The antibody Fv covers a face of a PLAT domain-containing protein from Bacteroidota, where β-strands present hydrophobic, hydroxyl and acidic side chains, bordered by loops and part of a helix. Every structure and outcome here comes from computation, and none has been measured.

Target sequence: MQELNDLELSLLEGLTAKYPQLQSHILFLKVSERKATGEGLDVTLEYVVFNNEFDDTNALFSNGENIEIKGLKEGLSYVIDVTMGQITSIEFSTYKEKWDGKLTDFKILKAE

Starting Fv: VH: QVQLVQSGAEVKKPGASVKVSCKASGYNFLHSPMHWVRQAPGQGLEWMGYIYPPSGKKKYNEKFRGKATMTSDTSASTAYMELSSLRSDDTAVYYCARMNRIDTDSSYWGQGTTVTVSS VL: DIVMTQSPSTLSASVGDRVTITCKASQDVNDWLAWYQQKPGKAPKLLISDASTLASGVPSRFSGSGSGTEFTLTISSLQPDDFATYFCQQFQNVPYTFGQGTKLEIK

Folding the sequences together gives this model.
Amino acid sequence: MQELNDLELSLLEGLTAKYPQLQSHILFLKVSERKATGEGLDVTLEYVVFNNEFDDTNALFSNGENIEIKGLKEGLSYVIDVTMGQITSIEFSTYKEKWDGKLTDFKILKAE
Amino acid sequence: QVQLVQSGAEVKKPGASVKVSCKASGYNFLHSPMHWVRQAPGQGLEWMGYIYPPSGKKKYNEKFRGKATMTSDTSASTAYMELSSLRSDDTAVYYCARMNRIDTDSSYWGQGTTVTVSS
Amino acid sequence: DIVMTQSPSTLSASVGDRVTITCKASQDVNDWLAWYQQKPGKAPKLLISDASTLASGVPSRFSGSGSGTEFTLTISSLQPDDFATYFCQQFQNVPYTFGQGTKLEIK
């Protein structure tokens, strides 16, 4: 399993602004898989040694930021899946562009 | 101009199914989730769920799980909701609405699709 | 589920009146709350987002206030176009429930 990268951490911090009870989860998250899908990237998250208190949070979260990646004309959107208090995945999607799934040279652009 | 155009009114018998469409234009369908909301005659609004079109991920109001199935066709910029095993109490107007952001309110709504279930 | 309870259910008022409608949440929803107006045969129209932010194109006589569990929609001077049904909706947690509605009628 791999560590969260800077982009993933930044987006998770946005999630915990709305759901502060999930802030403590970030330290215990690892990436079990980063799977390129041709026009997106599916990041699967898993917990390492975490006893979660009951939480019924259930959401698909995004601040609506666009992510600029060198080589993509329209950039990326993203969504974070929270199911019954568990942060399970981050999914990145292009605007119908082919993409190798590499999260390099990115810039987060705030929604206008 | 952002626009959501829903399929026309439907009259169905109990036990049938119906698929309501919501065609989007004037914005990027891929990155704007779609709510579905129903309103029974003379009654208030009920949130049914929403779908995130790029992945097809969804969240349902559990009241409608098994009754409603939300899907989308990104190439046609169209969201769908199918209602199965229709009963007379499924008679309602069904709206699609574009989220302004994920997990937020909606400035743009379809015109509504009336589904009438009668024997 | 977070239950949203509006009061009153029906309100009679005259043009020029100041009216208030309240919405009470069964759990803390912070400011993740919207207000909508709906006229017969029409889709809802967004009035207020984030408890107090006026939506684009909405007249300034509409205002929203509150946080946590109690919220108020105010119309400072009622106009003929304002006779409608009003709904609150919370966005704290799924299902994103609506209040039962408040019908504002001409007196």

Numbering is sequential along each chain, not by an antibody scheme. Each design is compared with the parent sequence, the best so far.

The first design changes heavy-chain Asp103 to Lys and light-chain Trp32 to Asp. The aspartate grazes target Lys18 and its surroundings, and the tryptophan rests against that lysine. The pair is predicted to destabilize the complex greatly. No reliable binding geometry emerges, so lost aromatic packing is only a possible cause.

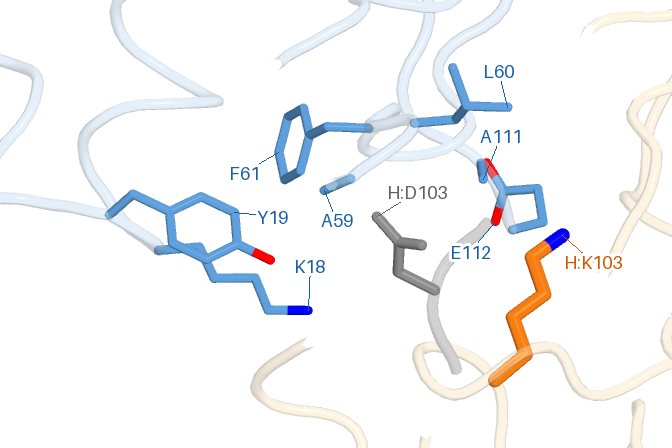
Heavy-chain Asp103 to Lys, superimposed on the parent's pose near target Lys18 and Leu60, with the old side chain gray, the new orange and target residues blue. In every panel, a dashed line is a polar contact in that particular model; a bond that most other predictions lack is treated as absent in the text.

Heavy-chain Tyr50 to Val and Ile102 to Leu come next. Both original residues lie against target Leu60; the tyrosine also hydrogen-bonds to its backbone, and the isoleucine meets target Phe61, Ser62 and Val79. These changes are predicted to stabilize the complex strongly, and this design becomes the parent sequence. Valine retains the packing on target Leu60, while leucine only brushes target Ala111. Heavy-chain Tyr52 gains packing against target Tyr78 and hydrogen bonds to target Ser93 and the Ser77 backbone, suggesting that the Fv settles better onto the strands.

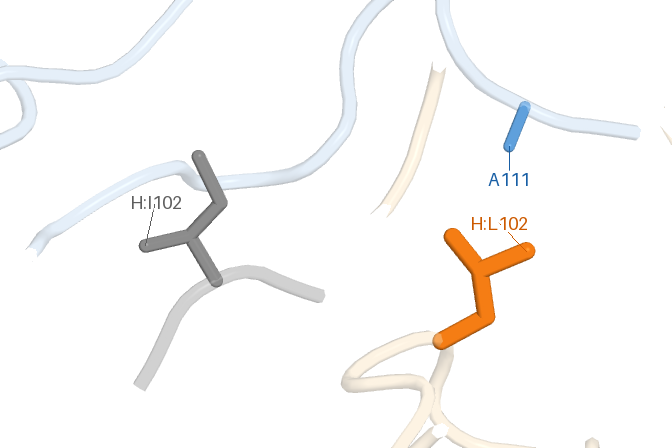
Heavy-chain Ile102 to Leu near target Ala111, with the earlier Fv superimposed on the variant's pose.

Heavy-chain Tyr52 to Asn replaces that tyrosine, which also covers target Val79, while heavy-chain Leu102 to Ile reverts the residue near target Ala111. A large destabilization is predicted. Isoleucine contacts target Asn63 and Ala111, but asparagine keeps only target Val79, probably being too short to reach the tyrosine's hydrogen-bond partners.

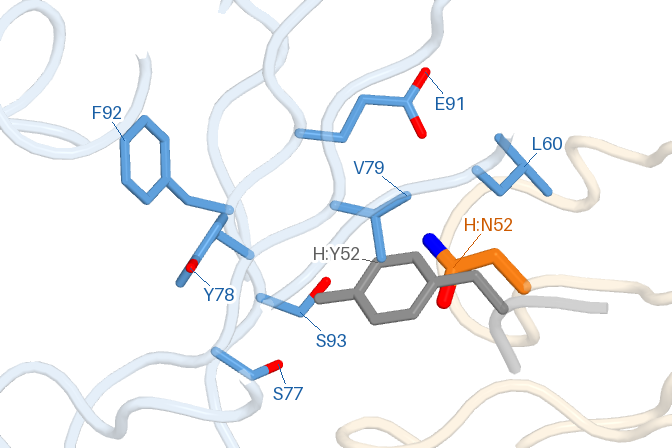
Heavy-chain Tyr52 to Asn beside target Ser77, Val79 and Ser93.

Another design combines heavy-chain Ser55 to His and Lys59 to Glu. The serine hydrogen-bonds to target Glu91; the lysine forms a salt bridge with target Asp81 and hydrogen bonds with target Asn58, Thr83 and the Val82 backbone. The complex is predicted to be far less stable. The Fv cannot be placed confidently, plausibly because glutamate repels the aspartate and cannot donate those bonds.

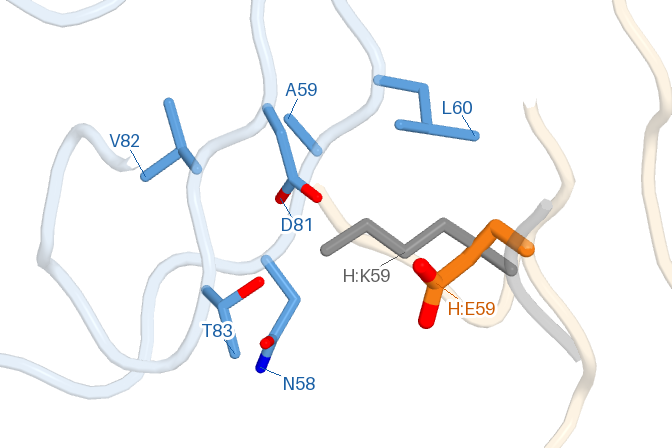
Heavy-chain Lys59 to Glu near target Asn58, Asp81 and Thr83.

Light-chain Asn93 to Asp and Val94 to Thr alter two residues that hydrogen-bond to the backbone of target Asn58, the asparagine also bonding to that of target Asp56. They are predicted to destabilize the complex severely. Threonine adds a hydrogen bond, but the new aspartate loses the bond to target Asp56 and likely repels its side chain. Heavy-chain Lys59 also loses its bond to target Asn58.

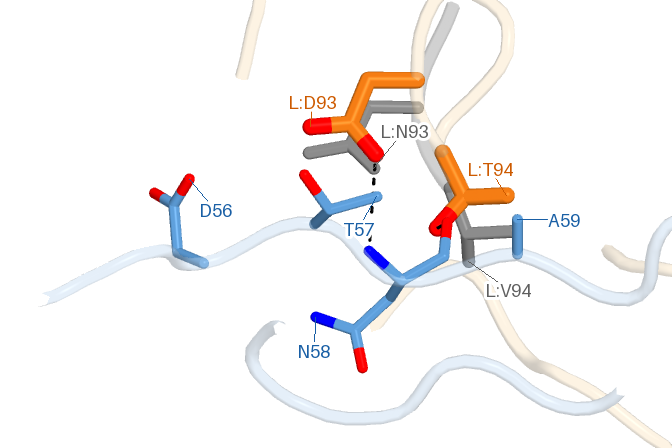
Light-chain Asn93 to Asp and Val94 to Thr along target Asp56 through Ala59.

Heavy-chain Pro54 to Lys accompanies light-chain Val94 to Thr, replacing residues that touch target Ser93 and Asn58, respectively. The prediction is a much destabilized complex. With no dependable pose, contacts cannot explain this, although proline's rigidity may help shape its loop.

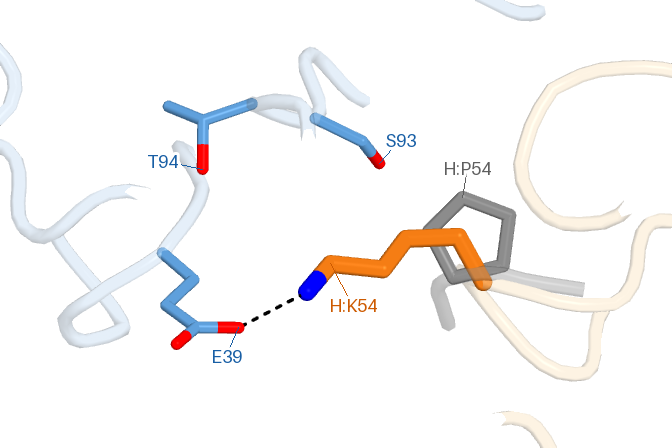
Heavy-chain Pro54 to Lys near target Glu39, Ser93 and Thr94.

Heavy-chain Lys57 to Tyr and Lys59 to His replace two lysines salt-bridged to target Asp81, the former also to target Glu91. Together they are predicted to destabilize the complex sharply. The binding geometry is uncertain, but removing both positive charges from this acidic patch is a plausible cause.

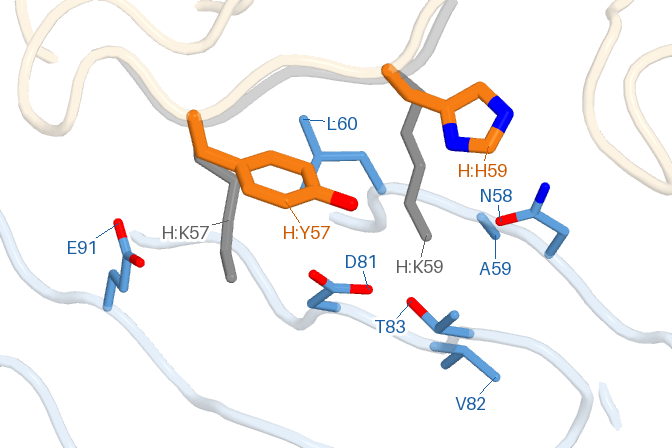
Heavy-chain Lys57 to Tyr and Lys59 to His, superimposed on the parent's pose near target Asp81 and Glu91.

With heavy-chain Tyr52 to Met and light-chain Asn93 to Thr, the residues exchanged are the hydrogen-bond partners of target Ser77, Tyr78 and Ser93 and of the target Asp56 and Asn58 backbone. Predicted stability falls steeply. Methionine touches only target Val79, and threonine keeps only the bond to target Asn58. The lost polar contacts probably outweigh small gains elsewhere.

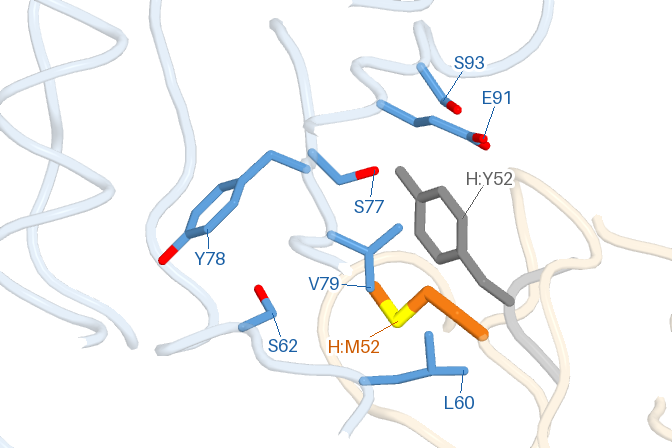
Heavy-chain Tyr52 to Met among target Ser77, Tyr78, Val79 and Ser93.

Heavy-chain Tyr52 to Gln and Pro54 to Tyr change two neighbours that both contact target Ser93. This design is predicted to destabilize the complex greatly. The new tyrosine hydrogen-bonds to target Thr37 and the backbone of target Glu39 and Gly40, but glutamine retains only packing on target Val79. The added bonds apparently cannot substitute for the original network.

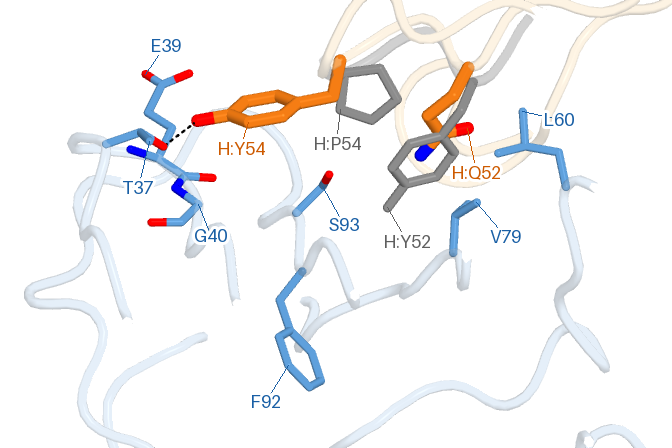
Heavy-chain Tyr52 to Gln and Pro54 to Tyr with target Thr37, Glu39, Val79 and Ser93.

The next design carries heavy-chain Tyr52 to Lys, heavy-chain Lys57 to Arg and light-chain Val94 to Thr, at positions engaging the target's two serines, acidic patch and Asn58, respectively. It is predicted to destabilize the complex. The new lysine pairs with target Glu91 and bonds to target Ser93, perhaps partly compensating for the tyrosine. Arginine keeps target Asp81 but trades Glu91 for Ser89, and threonine adds a bond to the target backbone.

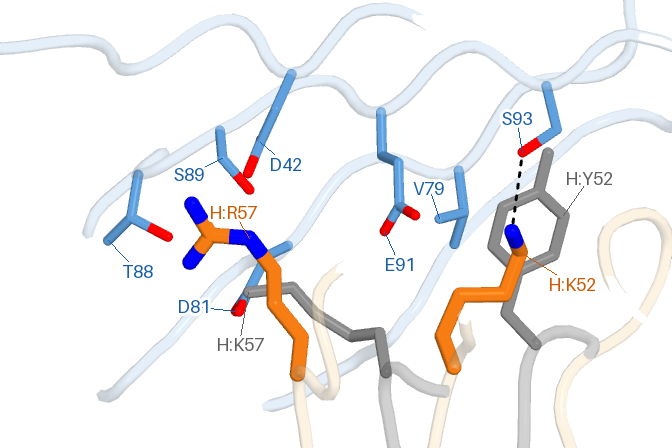
Heavy-chain Tyr52 to Lys and Lys57 to Arg near target Asp81, Ser89, Glu91 and Ser93.

Heavy-chain Leu30 to Gly, heavy-chain Leu102 to Asp and light-chain Gln92 to Phe affect residues that respectively lean on target Tyr95, skim target Ala111 and bond through the backbone to target Tyr19. Predicted stability is essentially unchanged, and the parent sequence stays. Glycine gives up the packing, aspartate meets target Asn63, and phenylalanine keeps the backbone bond while packing against target Tyr19. These positions may be tolerant, or gains and losses may cancel.

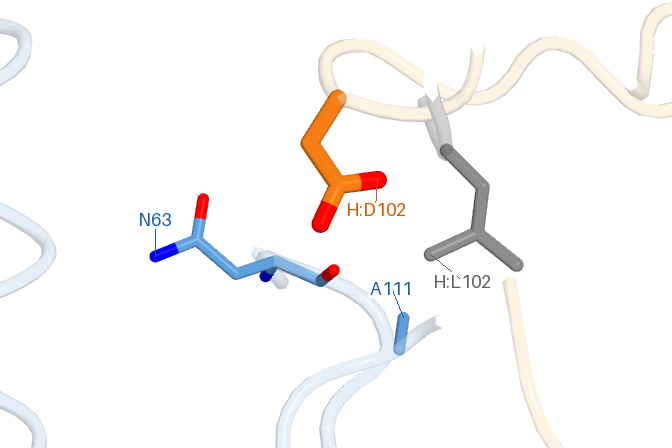
Heavy-chain Leu102 to Asp near target Asn63 and Ala111.

Heavy-chain Asn28 to Tyr, His31 to Leu and Lys57 to His replace side chains touching target Tyr95, Ser77 and the acidic patch, respectively. The combination is predicted to stabilize the complex and becomes the parent sequence. The new tyrosine scarcely reaches the target, but the leucine and heavy-chain Tyr27 now pack against target Tyr95. The new histidine hydrogen-bonds to both target Asp81 and Glu91 in place of the salt bridges. Added hydrophobic packing with both acids still engaged may explain the gain, though no single change is isolated.

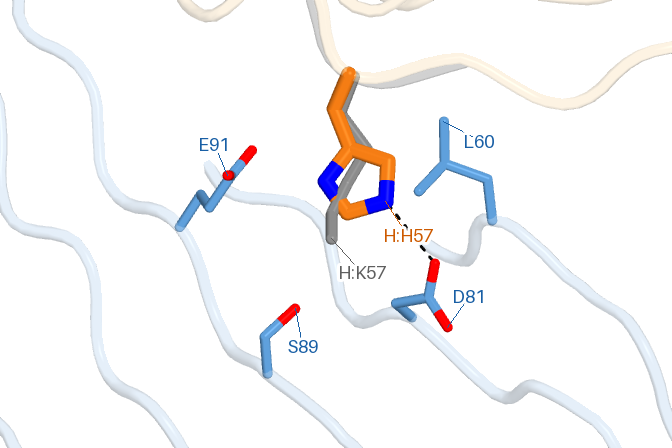
Heavy-chain Lys57 to His beside target Leu60, Asp81 and Glu91.

Heavy-chain Tyr28 to Trp, Pro33 to Ala and Tyr52 to Phe follow. The first residue grazes target Asn66, the second rests on target Val79, and the third bonds to target Ser77 and Ser93. Strong destabilization is predicted. Tryptophan only brushes target Tyr95, alanine makes no consistent contact, and phenylalanine keeps just target Val79. The missing hydroxyl is a likely cause, though losing proline may contribute.

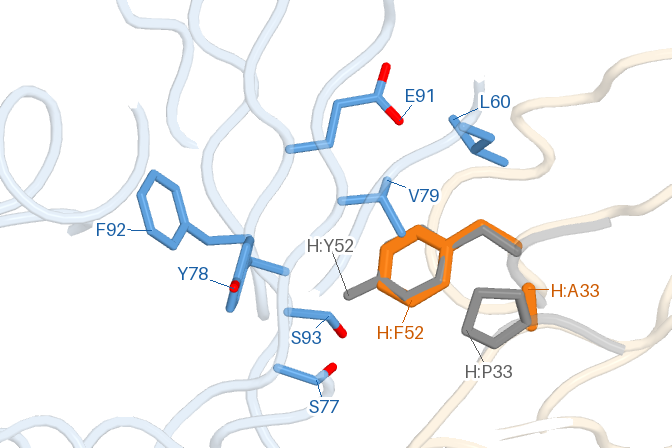
Heavy-chain Tyr52 to Phe and Pro33 to Ala near target Ser77, Val79 and Ser93.

Light-chain Asp31 to Asn and Ala55 to Gln involve residues with no persistent target contact. They are predicted to stabilize the complex and are carried into the parent sequence. Neither new residue steadily touches the target. Light-chain Phe91 regains a backbone hydrogen bond to target Lys18 while heavy-chain Leu102 loses target Asn63, so the contacts offer no clear explanation.

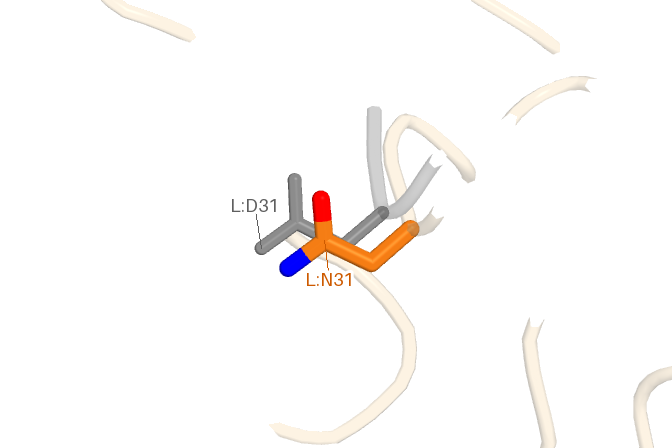
Light-chain Asp31 to Asn, with no target residue near enough to draw.

Heavy-chain Asp103 to Ser and light-chain Tyr96 to Arg change residues in only glancing contact, the former with target Asn63 and Ala111, the latter with target Asn58 through Leu60. The complex is predicted to be greatly destabilized. No trustworthy pose results; the original residues may support the antibody's own loops.

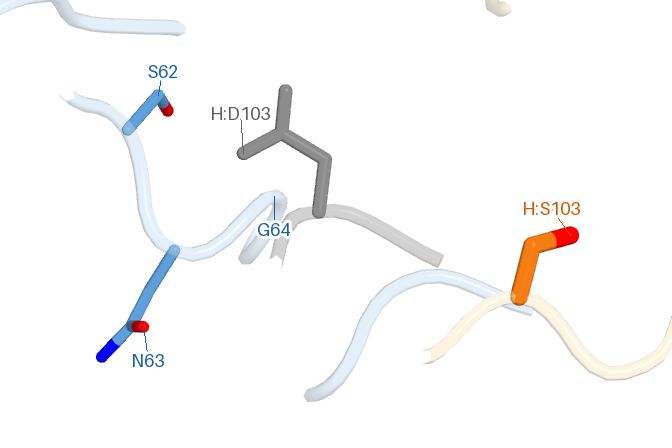
Heavy-chain Asp103 to Ser, superimposed on the parent's pose near target Ser62, Asn63 and Gly64.

Heavy-chain Pro54 to Ser and Asp103 to Ser join light-chain Asn93 to His, at positions facing target Ser93, Asn63 and Asp56 through Asn58, respectively. These changes are predicted to destabilize the complex severely. The Fv's placement is unresolved, and the three effects cannot be separated.

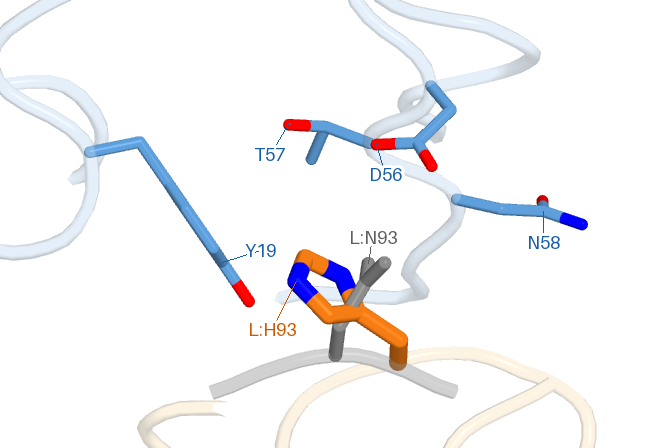
Light-chain Asn93 to His near target Tyr19, Asp56, Thr57 and Asn58.

The best design overall carries heavy-chain Tyr28, Leu31, Val50, His57 and Leu102 with light-chain Asn31 and Gln55. Its interface is modelled confidently, and its complex is predicted to be far more stable than the starting one.

Best sequence: VH: QVQLVQSGAEVKKPGASVKVSCKASGYYFLLSPMHWVRQAPGQGLEWMGVIYPPSGHKKYNEKFRGKATMTSDTSASTAYMELSSLRSDDTAVYYCARMNRLDTDSSYWGQGTTVTVSS VL: DIVMTQSPSTLSASVGDRVTITCKASQDVNNWLAWYQQKPGKAPKLLISDASTLQSGVPSRFSGSGSGTEFTLTISSLQPDDFATYFCQQFQNVPYTFGQGTKLEIK

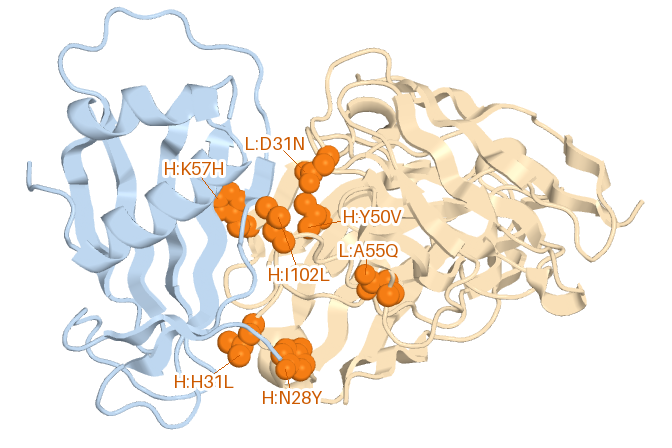
The whole complex, with the target pale blue, the Fv pale orange and side chains that differ from the start as orange spheres.

The predictions favor a tyrosine at heavy-chain position 52, packing against target Tyr78 and Val79 while hydrogen-bonding to target Ser77 and Ser93. They favor hydrogen-bond donors, heavy-chain Ser55, His57 and Lys59, over target Asp81 and Glu91, and a neutral amide, light-chain Asn93, along the target Asp56 loop. Hydrophobic side chains suit target Leu60 and Tyr95, as supplied by heavy-chain Val50 and Leu31. Although changes were always tested in combination, the predictions argue against placing carboxylates near target Asp56 or Asp81, and against replacing heavy-chain Tyr52, Pro54, Lys59 or Asp103, or light-chain Asn93 or Val94.